Substitutions at a nanobody's interface with a carrier domain

The target was a carrier domain-containing protein from Parachlamydiaceae, possibly a single domain of it: MPSSQSIELVIQTIQEVTQEQQKAFTPLKADTRILTDTSLDSLDLAIVVVKLEEKSGKDPFKNGFIPFSTIEELATLYDN

The binder was a nanobody (VHH) that started as: EVQLVESGGGLVQAGGSLRLSCVASGIEGIPVFMAWYRQPPGNERDWVATILGPLTYYADSVKGRFTVSRDNAKNTLYLQMNSLEPEDTATYYCWDFEREIWGQGTLVTVSS

Modelled complex:
């Protein structure tokens, strides 16, 4: 299970991108599927990933792509 | 119904180049979150490259030789393969992360 800090980081980042892209806010929780349960499209998700790398200083995909669909799956990749 | 169709495979000499195409039908445009995988004969399907919007990621074995790209006007995802080696011989598949669908595959054979 990812830490609550990592889940909060992902949620905050999704909220930032949602605001910046002027899209509708939706409820966000650990099992939220990012591309189906939110207003974000795949381009927005790319921005989320860039922001997470900037905020965390991590590139969880440098040794291979790890698939994700949900907030908790993405958060696990950035867990300390 | 959304379908992915790969093409561009064939027989090529070691050191050569090929460009693979993946065309999406049943939706407008090519999805922005996609990957290329490959299955060498008698082996498991291995990840090759991922594109997520402007972000690209590559397996270590193909870095510097392969480039993934999109052409939105043609609804096509490309894999440019340079400096091909016999170890690159495989059936290549495209994958749509959002819809979780595979294409049918296109065979690449690299001869020494």
């Amino acid at each position: 299970m990812p830490s609550s800090q990592s889940i909060e980081l992902v949620i905050q980042t999704i909220q930032e991108v949602t605001q910046e892209q002027q899209k509708a806010f939706t409820p966000l929780k650990a099992d939220t599927r990012i591309l189906t349960d939110t207003s974000l499209d795949s381009l927005d998700l790319a921005i989320v990933v860039v922001k997470l790398e900037e905020k965390s200083g991590k590139d969880p995909f440098k040794n291979g792509f790890i698939p994700f669909s949900t907030i908790e799956e993405l958060a696990t990749l950035y867990d300390n | 119904e959304v379908q992915l169709v790969e093409s561009g495979g064939g027989l090529v000499q070691a050191g050569g180049s090929l460009r693979l195409s993946c065309v999406a039908s049943g939706i407008e445009g090519i999805p922005v979150f996609m990957a290329w995988y490959r299955q060498p004969p008698g082996n498991e399907r291995d990840w090759v490259a991922t594109i997520l919007g402007p972000l690209t990621y590559y397996a270590d074995s193909v870095k510097g030789r392969f480039t993934v790209s999109r052409d939105n006007a043609k609804n096509t995802l490309y894999l440019q393969m340079n400096s091909l080696e016999p170890e690159d011989t495989a059936t290549y598949y495209c994958w749509d992360f959002e819809r979780e669908i595979w294409g049918q595959g296109t065979l690449v054979t690299v001869s020494s």

The target's site combined a helical surface, including Ser42, Leu43, Leu45, Ala46, Val49 and Val50, with a loop bearing Phe61, Phe65, Pro67 and Phe68. The nanobody met this largely hydrophobic site with its three binding loops, CDR1 to CDR3, and framework residue Trp47. Numbering here is sequential along each chain and follows no antibody scheme. All structures and outcomes were model predictions, untested by experiment. Each mutant was built on and compared with the baseline, the best design up to that point.

The first mutant combined Val32Thr and Phe33Leu in CDR1 with Thr50Phe in CDR2. Val32 had touched target Ser42 and Leu43, Phe33 had met Leu45, Phe65 and Phe68, and Thr50 had rested against Phe65. According to the prediction, this mutant bound far worse than the baseline. It could not be placed reliably on the target, so no single substitution could be blamed.

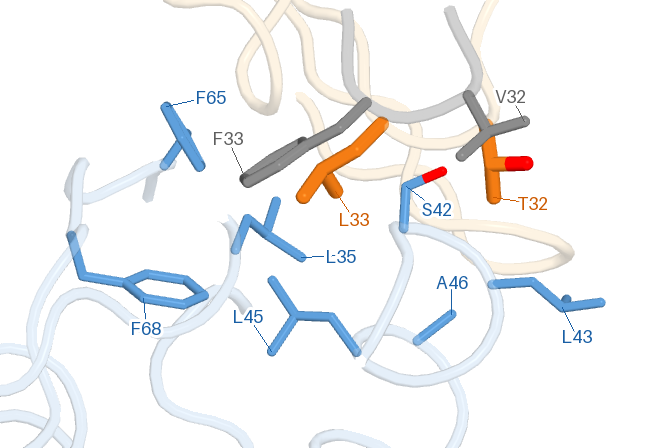
Phe33Leu and Val32Thr near target Ser42, Leu45 and Phe65, with old side chains gray, new ones orange and target residues blue. In every panel, a dashed line is a polar contact in that particular model; only those that persist from model to model count as bonds in the text.

Phe97Ser replaced a CDR3 ring that had lain against target Phe65 and Pro67. It left the nanobody a weaker predicted binder, with an uncertain position. A small, polar serine probably could not cover those two nonpolar rings.

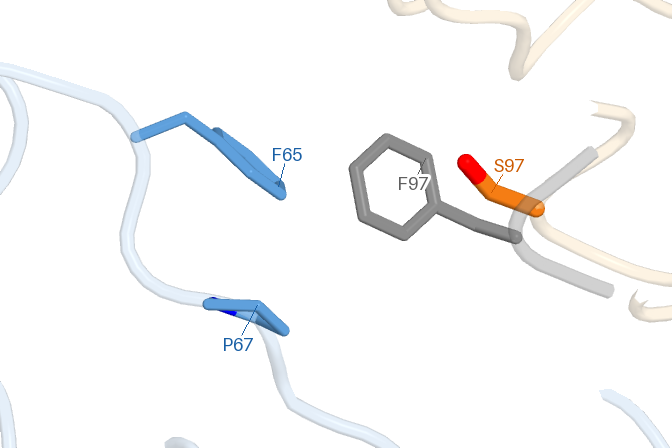
Phe97Ser beside target Phe65 and Pro67.

Phe33Met, Gly53Arg and Glu98Tyr altered all three loops. Phe33 had contacted target Leu45, Phe65 and Phe68, Gly53 had grazed Leu43 and Ala46, and Glu98 had touched Leu35. When these were introduced, computed binding was greatly weakened, and no dependable arrangement emerged. Losing a ring or forcing arginine into a glycine's space might have contributed.

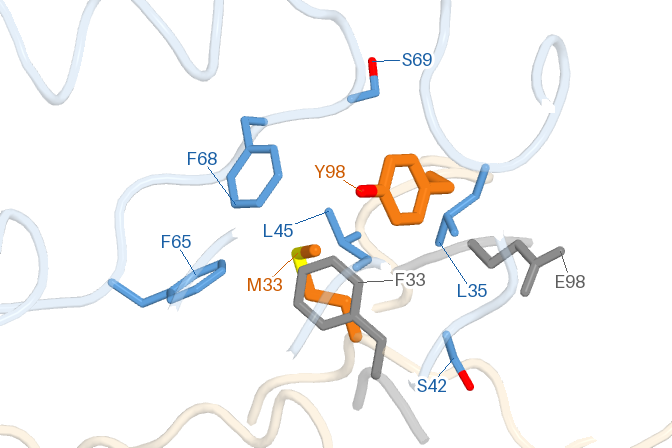
Phe33Met and Glu98Tyr with target Leu35, Phe65 and Phe68.

Phe33Gly removed that same CDR1 side chain altogether, alongside Leu55Met and Tyr57Asn in CDR2. Leu55 had met target Val49 and Val50, and Tyr57 had met Phe61 and Phe65. Modelled binding strength seemed far lower than for the baseline. The new contacts were unresolved, but removing two rings plausibly left the target's phenylalanines poorly covered.

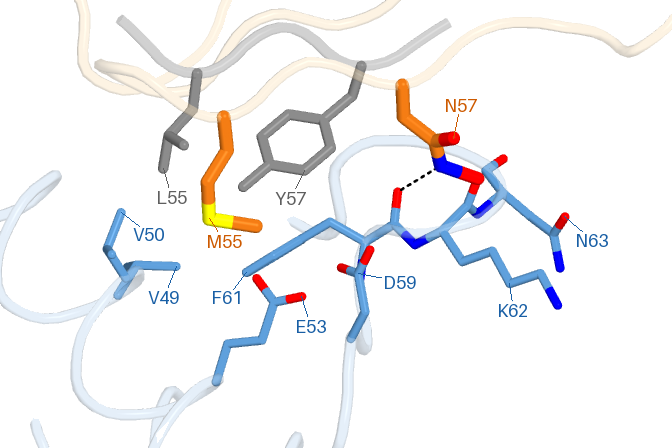
Leu55Met and Tyr57Asn near target Val49, Val50 and Phe61.

Phe33Leu and Tyr57Asp exchanged two rings that had shared target Phe65. Carrying both, the nanobody was impaired in predicted binding and had no well-defined placement. Leucine lacks a flat aromatic face and aspartate is costly to bury, so either could have mattered.

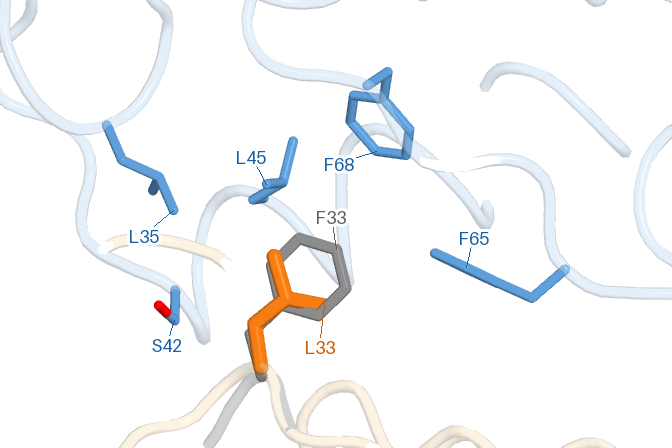
Phe33Leu, laid onto the earlier design's pose, with target Leu45, Phe65 and Phe68.

Tyr57Leu, Phe97Trp and Glu100Asp came next. Tyr57 had touched target Phe61 and Phe65, Phe97 had touched Phe65 and Pro67, and CDR3's Glu100 had formed a salt bridge with target Arg33. The computed call was worse binding, without a trustworthy structure. Aspartate keeps glutamate's charge with less reach, but its effect was not tested alone.

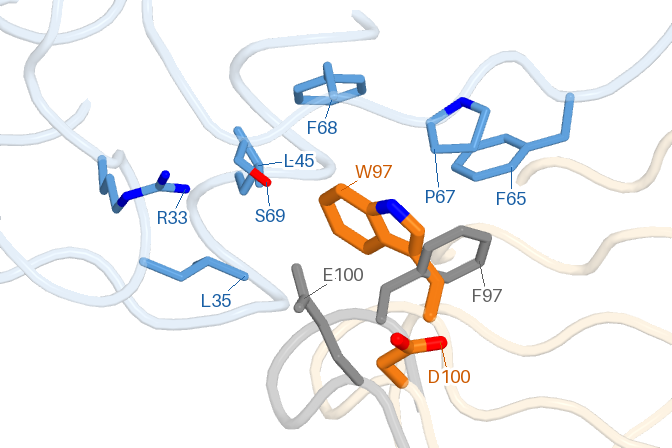
Phe97Trp and Glu100Asp with target Arg33, Phe65 and Pro67.

Phe97Tyr added a hydroxyl to the ring facing target Phe65 and Pro67. According to the prediction, it bound about as well as the baseline, which stayed in place. Tyr97 kept only the Phe65 contact, and binder Phe33 lost target Phe68. Set beside the serine result, this suggested that the ring was what mattered at position 97.

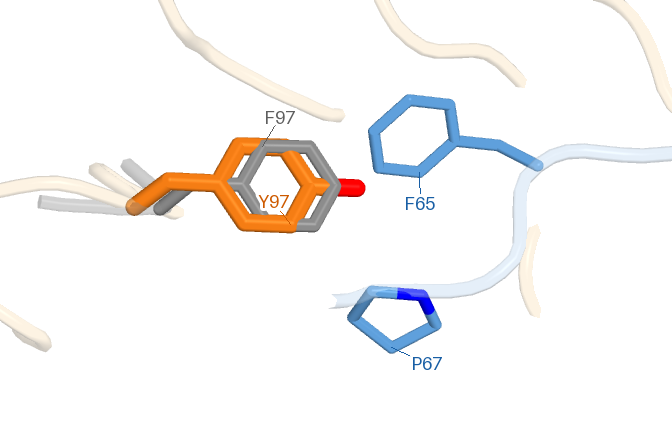
Phe97Tyr beside target Phe65 and Pro67.

Tyr57Leu and Phe97Trp were then paired, changing rings that had covered target Phe61, Phe65 and Pro67. They left the nanobody a much weaker predicted binder with no reliable placement. Changing Glu100 was therefore not needed for a loss, though the contacts could not explain why this pair fared worse than the earlier triple.

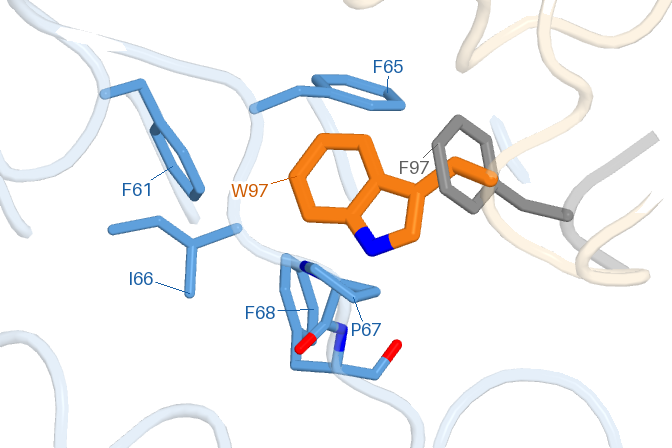
Phe97Trp near target Phe61, Phe65 and Pro67.

Phe33Tyr modified the ring against target Leu45, Phe65 and Phe68, while Leu55Phe enlarged the side chain against Val49 and Val50. When both were introduced, predicted binding was essentially unchanged, and neither was kept. Tyr33 retained its neighbours and hydrogen-bonded to the backbone of target Phe68, while Phe55 additionally reached target Glu53. These gains may have been offset as binder Trp47 lost target Gly64 and binder Phe97 lost Phe65.

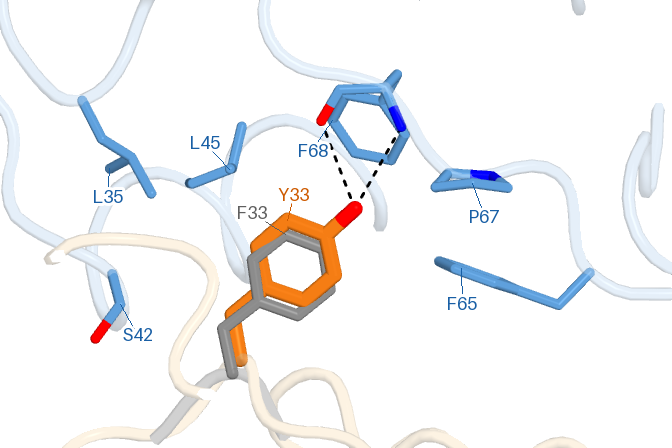
Phe33Tyr with target Leu45, Phe65 and Phe68.

Leu52Tyr and Leu55Ser replaced CDR2 leucines that had together covered target Ala46, Val49 and Val50. Computed binding strength seemed far lower than for the baseline, and the complex was poorly defined. Tyrosine may have crowded the helix, or serine may have left its valines exposed.

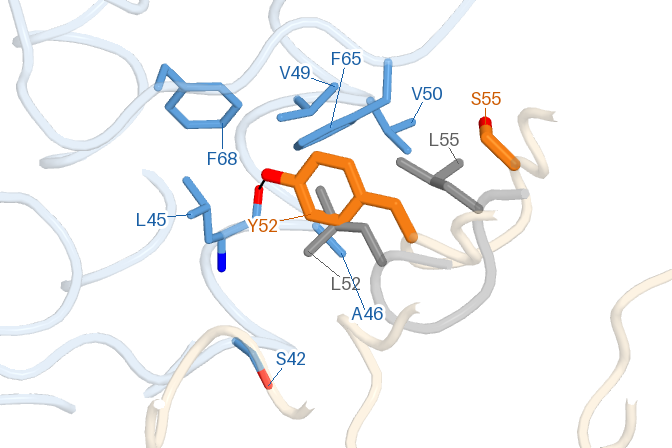
Leu52Tyr and Leu55Ser near target Ala46, Val49 and Val50.

Pro54Phe changed a CDR2 residue that had only brushed target Ala46. Carrying it, the nanobody was improved in predicted binding and became the new baseline. Phe54 lay across target Ala46, Ile47 and Val50, although binder Leu52 lost Val49. The larger ring probably buried hydrophobic helix surface beyond proline's reach.

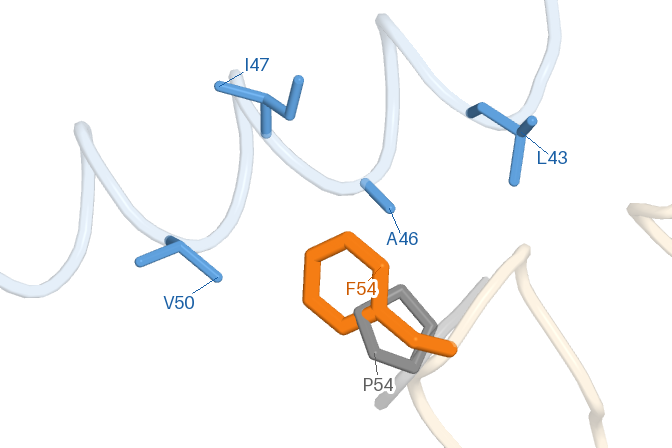
Pro54Phe with target Ala46, Ile47 and Val50.

On this Phe54 background, Gly53Ala added a methyl group where glycine had skimmed target Leu43 and Ala46. The computed call was no real difference, so glycine stayed. Ala53 settled against target Leu43, suggesting room for a small side chain but little reward for a methyl.

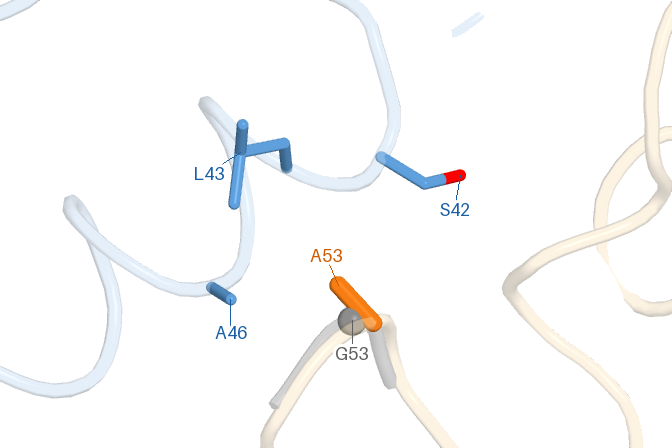
Gly53Ala near target Ser42, Leu43 and Ala46.

Leu52Phe and Leu55Met followed. In the baseline, Leu52 touched target Leu45 and Ala46, and Leu55 touched Ala46, Val49 and Val50. According to the prediction, the mutant bound far worse, with no settled position. Both replacements were hydrophobic, so shape probably mattered at one or both sites.

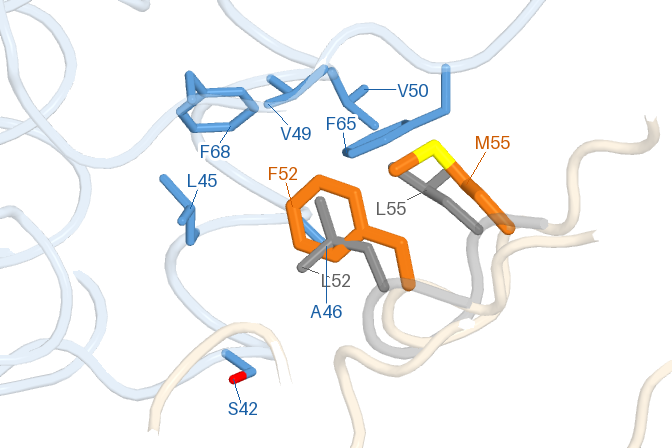
Leu52Phe and Leu55Met with target Leu45, Ala46, Val49 and Val50.

Phe33Tyr and Phe97Tyr each added a hydroxyl. Phe33 had been touching target Leu35, Leu45, Phe65 and Phe68, and Phe97 had faced Phe65 and Pro67. The pair left the nanobody a much stronger predicted binder, and both joined Phe54 in the baseline. Tyr33 contacted target Leu35 and Phe65 and hydrogen-bonded to the Phe68 backbone, Tyr97 kept both neighbours, and binder Leu52 gained Phe68. The hydrogen bond may have anchored the rings. However, each tyrosine had appeared earlier in a neutral mutant, so the gain could have depended on their pairing or on the surrounding residues.

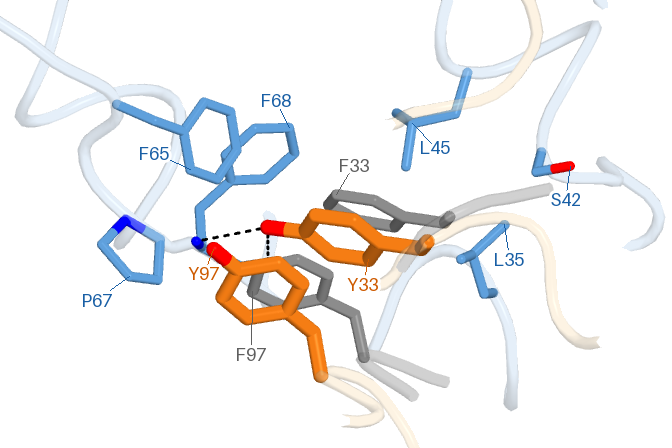
Phe33Tyr and Phe97Tyr with target Leu35, Phe65, Pro67 and Phe68.

Gly53Pro, Phe54Asn and Tyr57Leu all fell in CDR2. Gly53 had lightly touched target Ser42, Leu43 and Ala46, Phe54 had covered Ala46, Ile47 and Val50, and Tyr57 had met Phe61 and Phe65. When these were introduced, modelled binding was sharply weakened, leaving no credible placement. Two lost rings and proline's constraint on the backbone were all possible causes.

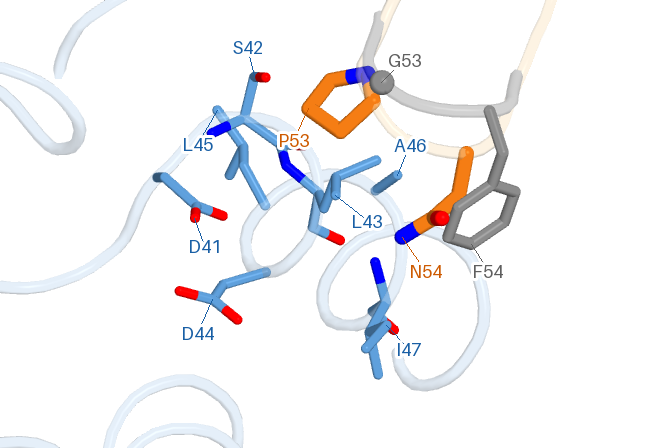
Phe54Asn and Gly53Pro, laid onto the earlier design's pose, near target Leu43, Ala46 and Ile47.

Leu55Phe alone replaced the leucine against target Ala46, Val49 and Val50. Predicted binding strength seemed far lower than for the baseline. Phe55 touched only Val50, and binder Phe54 lost target Ala46, Ile47 and Val50, though binder Tyr33 gained Leu45. The adjacent rings probably competed for space, which would explain why Phe55 had been tolerated when position 54 was proline.

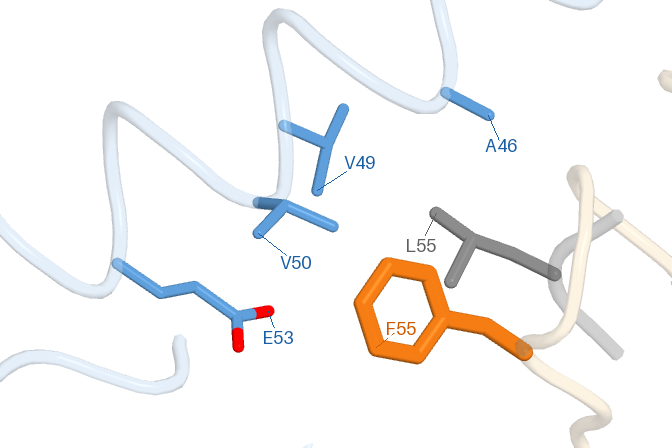
Leu55Phe with target Ala46, Val49, Val50 and Glu53.

Ile30Asn and Val32Asp in CDR1 were combined with Gly53Ser. Ile30 had made no steady contact, Val32 had touched target Ser42, and Gly53 had grazed Ser42, Leu43 and Ala46. Carrying all three, the nanobody was improved in predicted binding and became the baseline. Asp32 hydrogen-bonded to target Ser42, Ser53 rested against it, and Asn30 still had no regular partner. Binder Leu52 traded target Phe68 for Ser42, Phe54 gained Leu43, and Leu55 lost Val50. Polar partners plausibly suited Ser42, but no substitution could be credited individually.

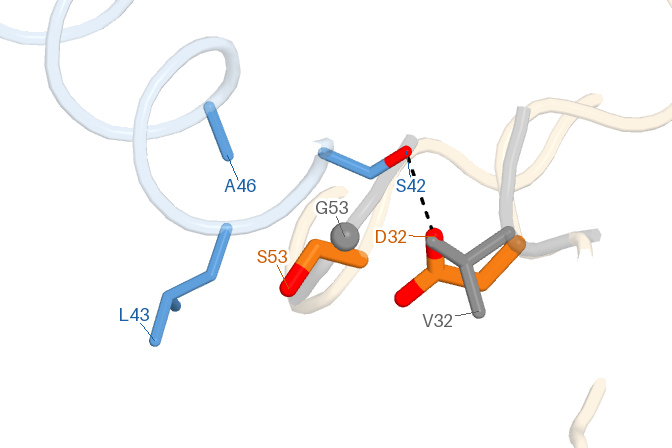
Gly53Ser and Val32Asp with target Ser42, Leu43 and Ala46.

The best design overall carried Ile30Asn, Val32Asp, Phe33Tyr, Gly53Ser, Pro54Phe and Phe97Tyr. It had a confidently modelled interface and was predicted to bind far better than the start. Its sequence was: EVQLVESGGGLVQAGGSLRLSCVASGIEGNPDYMAWYRQPPGNERDWVATILSFLTYYADSVKGRFTVSRDNAKNTLYLQMNSLEPEDTATYYCWDYEREIWGQGTLVTVSS

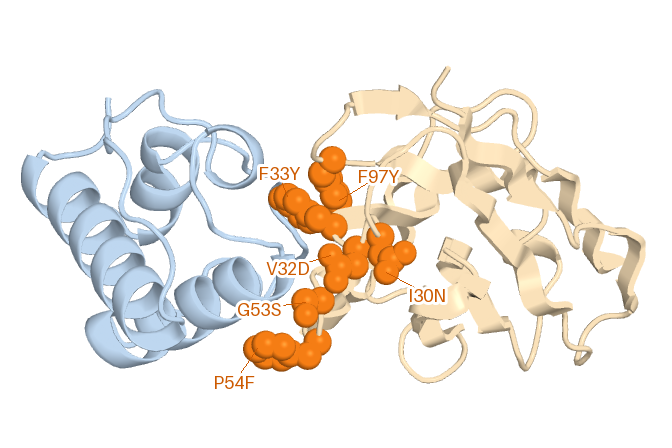
The whole final complex, with the target pale blue, the binder pale orange and side chains that differ from the start as orange spheres.

Against the target's loop around Phe65, the predictions favored aromatic rings at binder positions 33, 57 and 97. All three were tyrosines in the best design, with Tyr33 also bonding to the backbone of target Phe68. Binder Trp47 and Thr50 supported this patch, while Glu98 met target Leu35 and Glu100 paired with target Arg33, although none of these four was varied alone.

Along the target's helix, the predictions favored binder Phe54 between leucines at 52 and 55, a small residue at 53, and, as part of a combined change, Asp32 and Ser53 facing target Ser42. They argued against serine at 97 and against a second phenylalanine beside Phe54. Mutants that removed the ring at 33 or 57, put a ring at 52 or put tryptophan at 97 were also consistently predicted to bind worse, though each carried other substitutions too.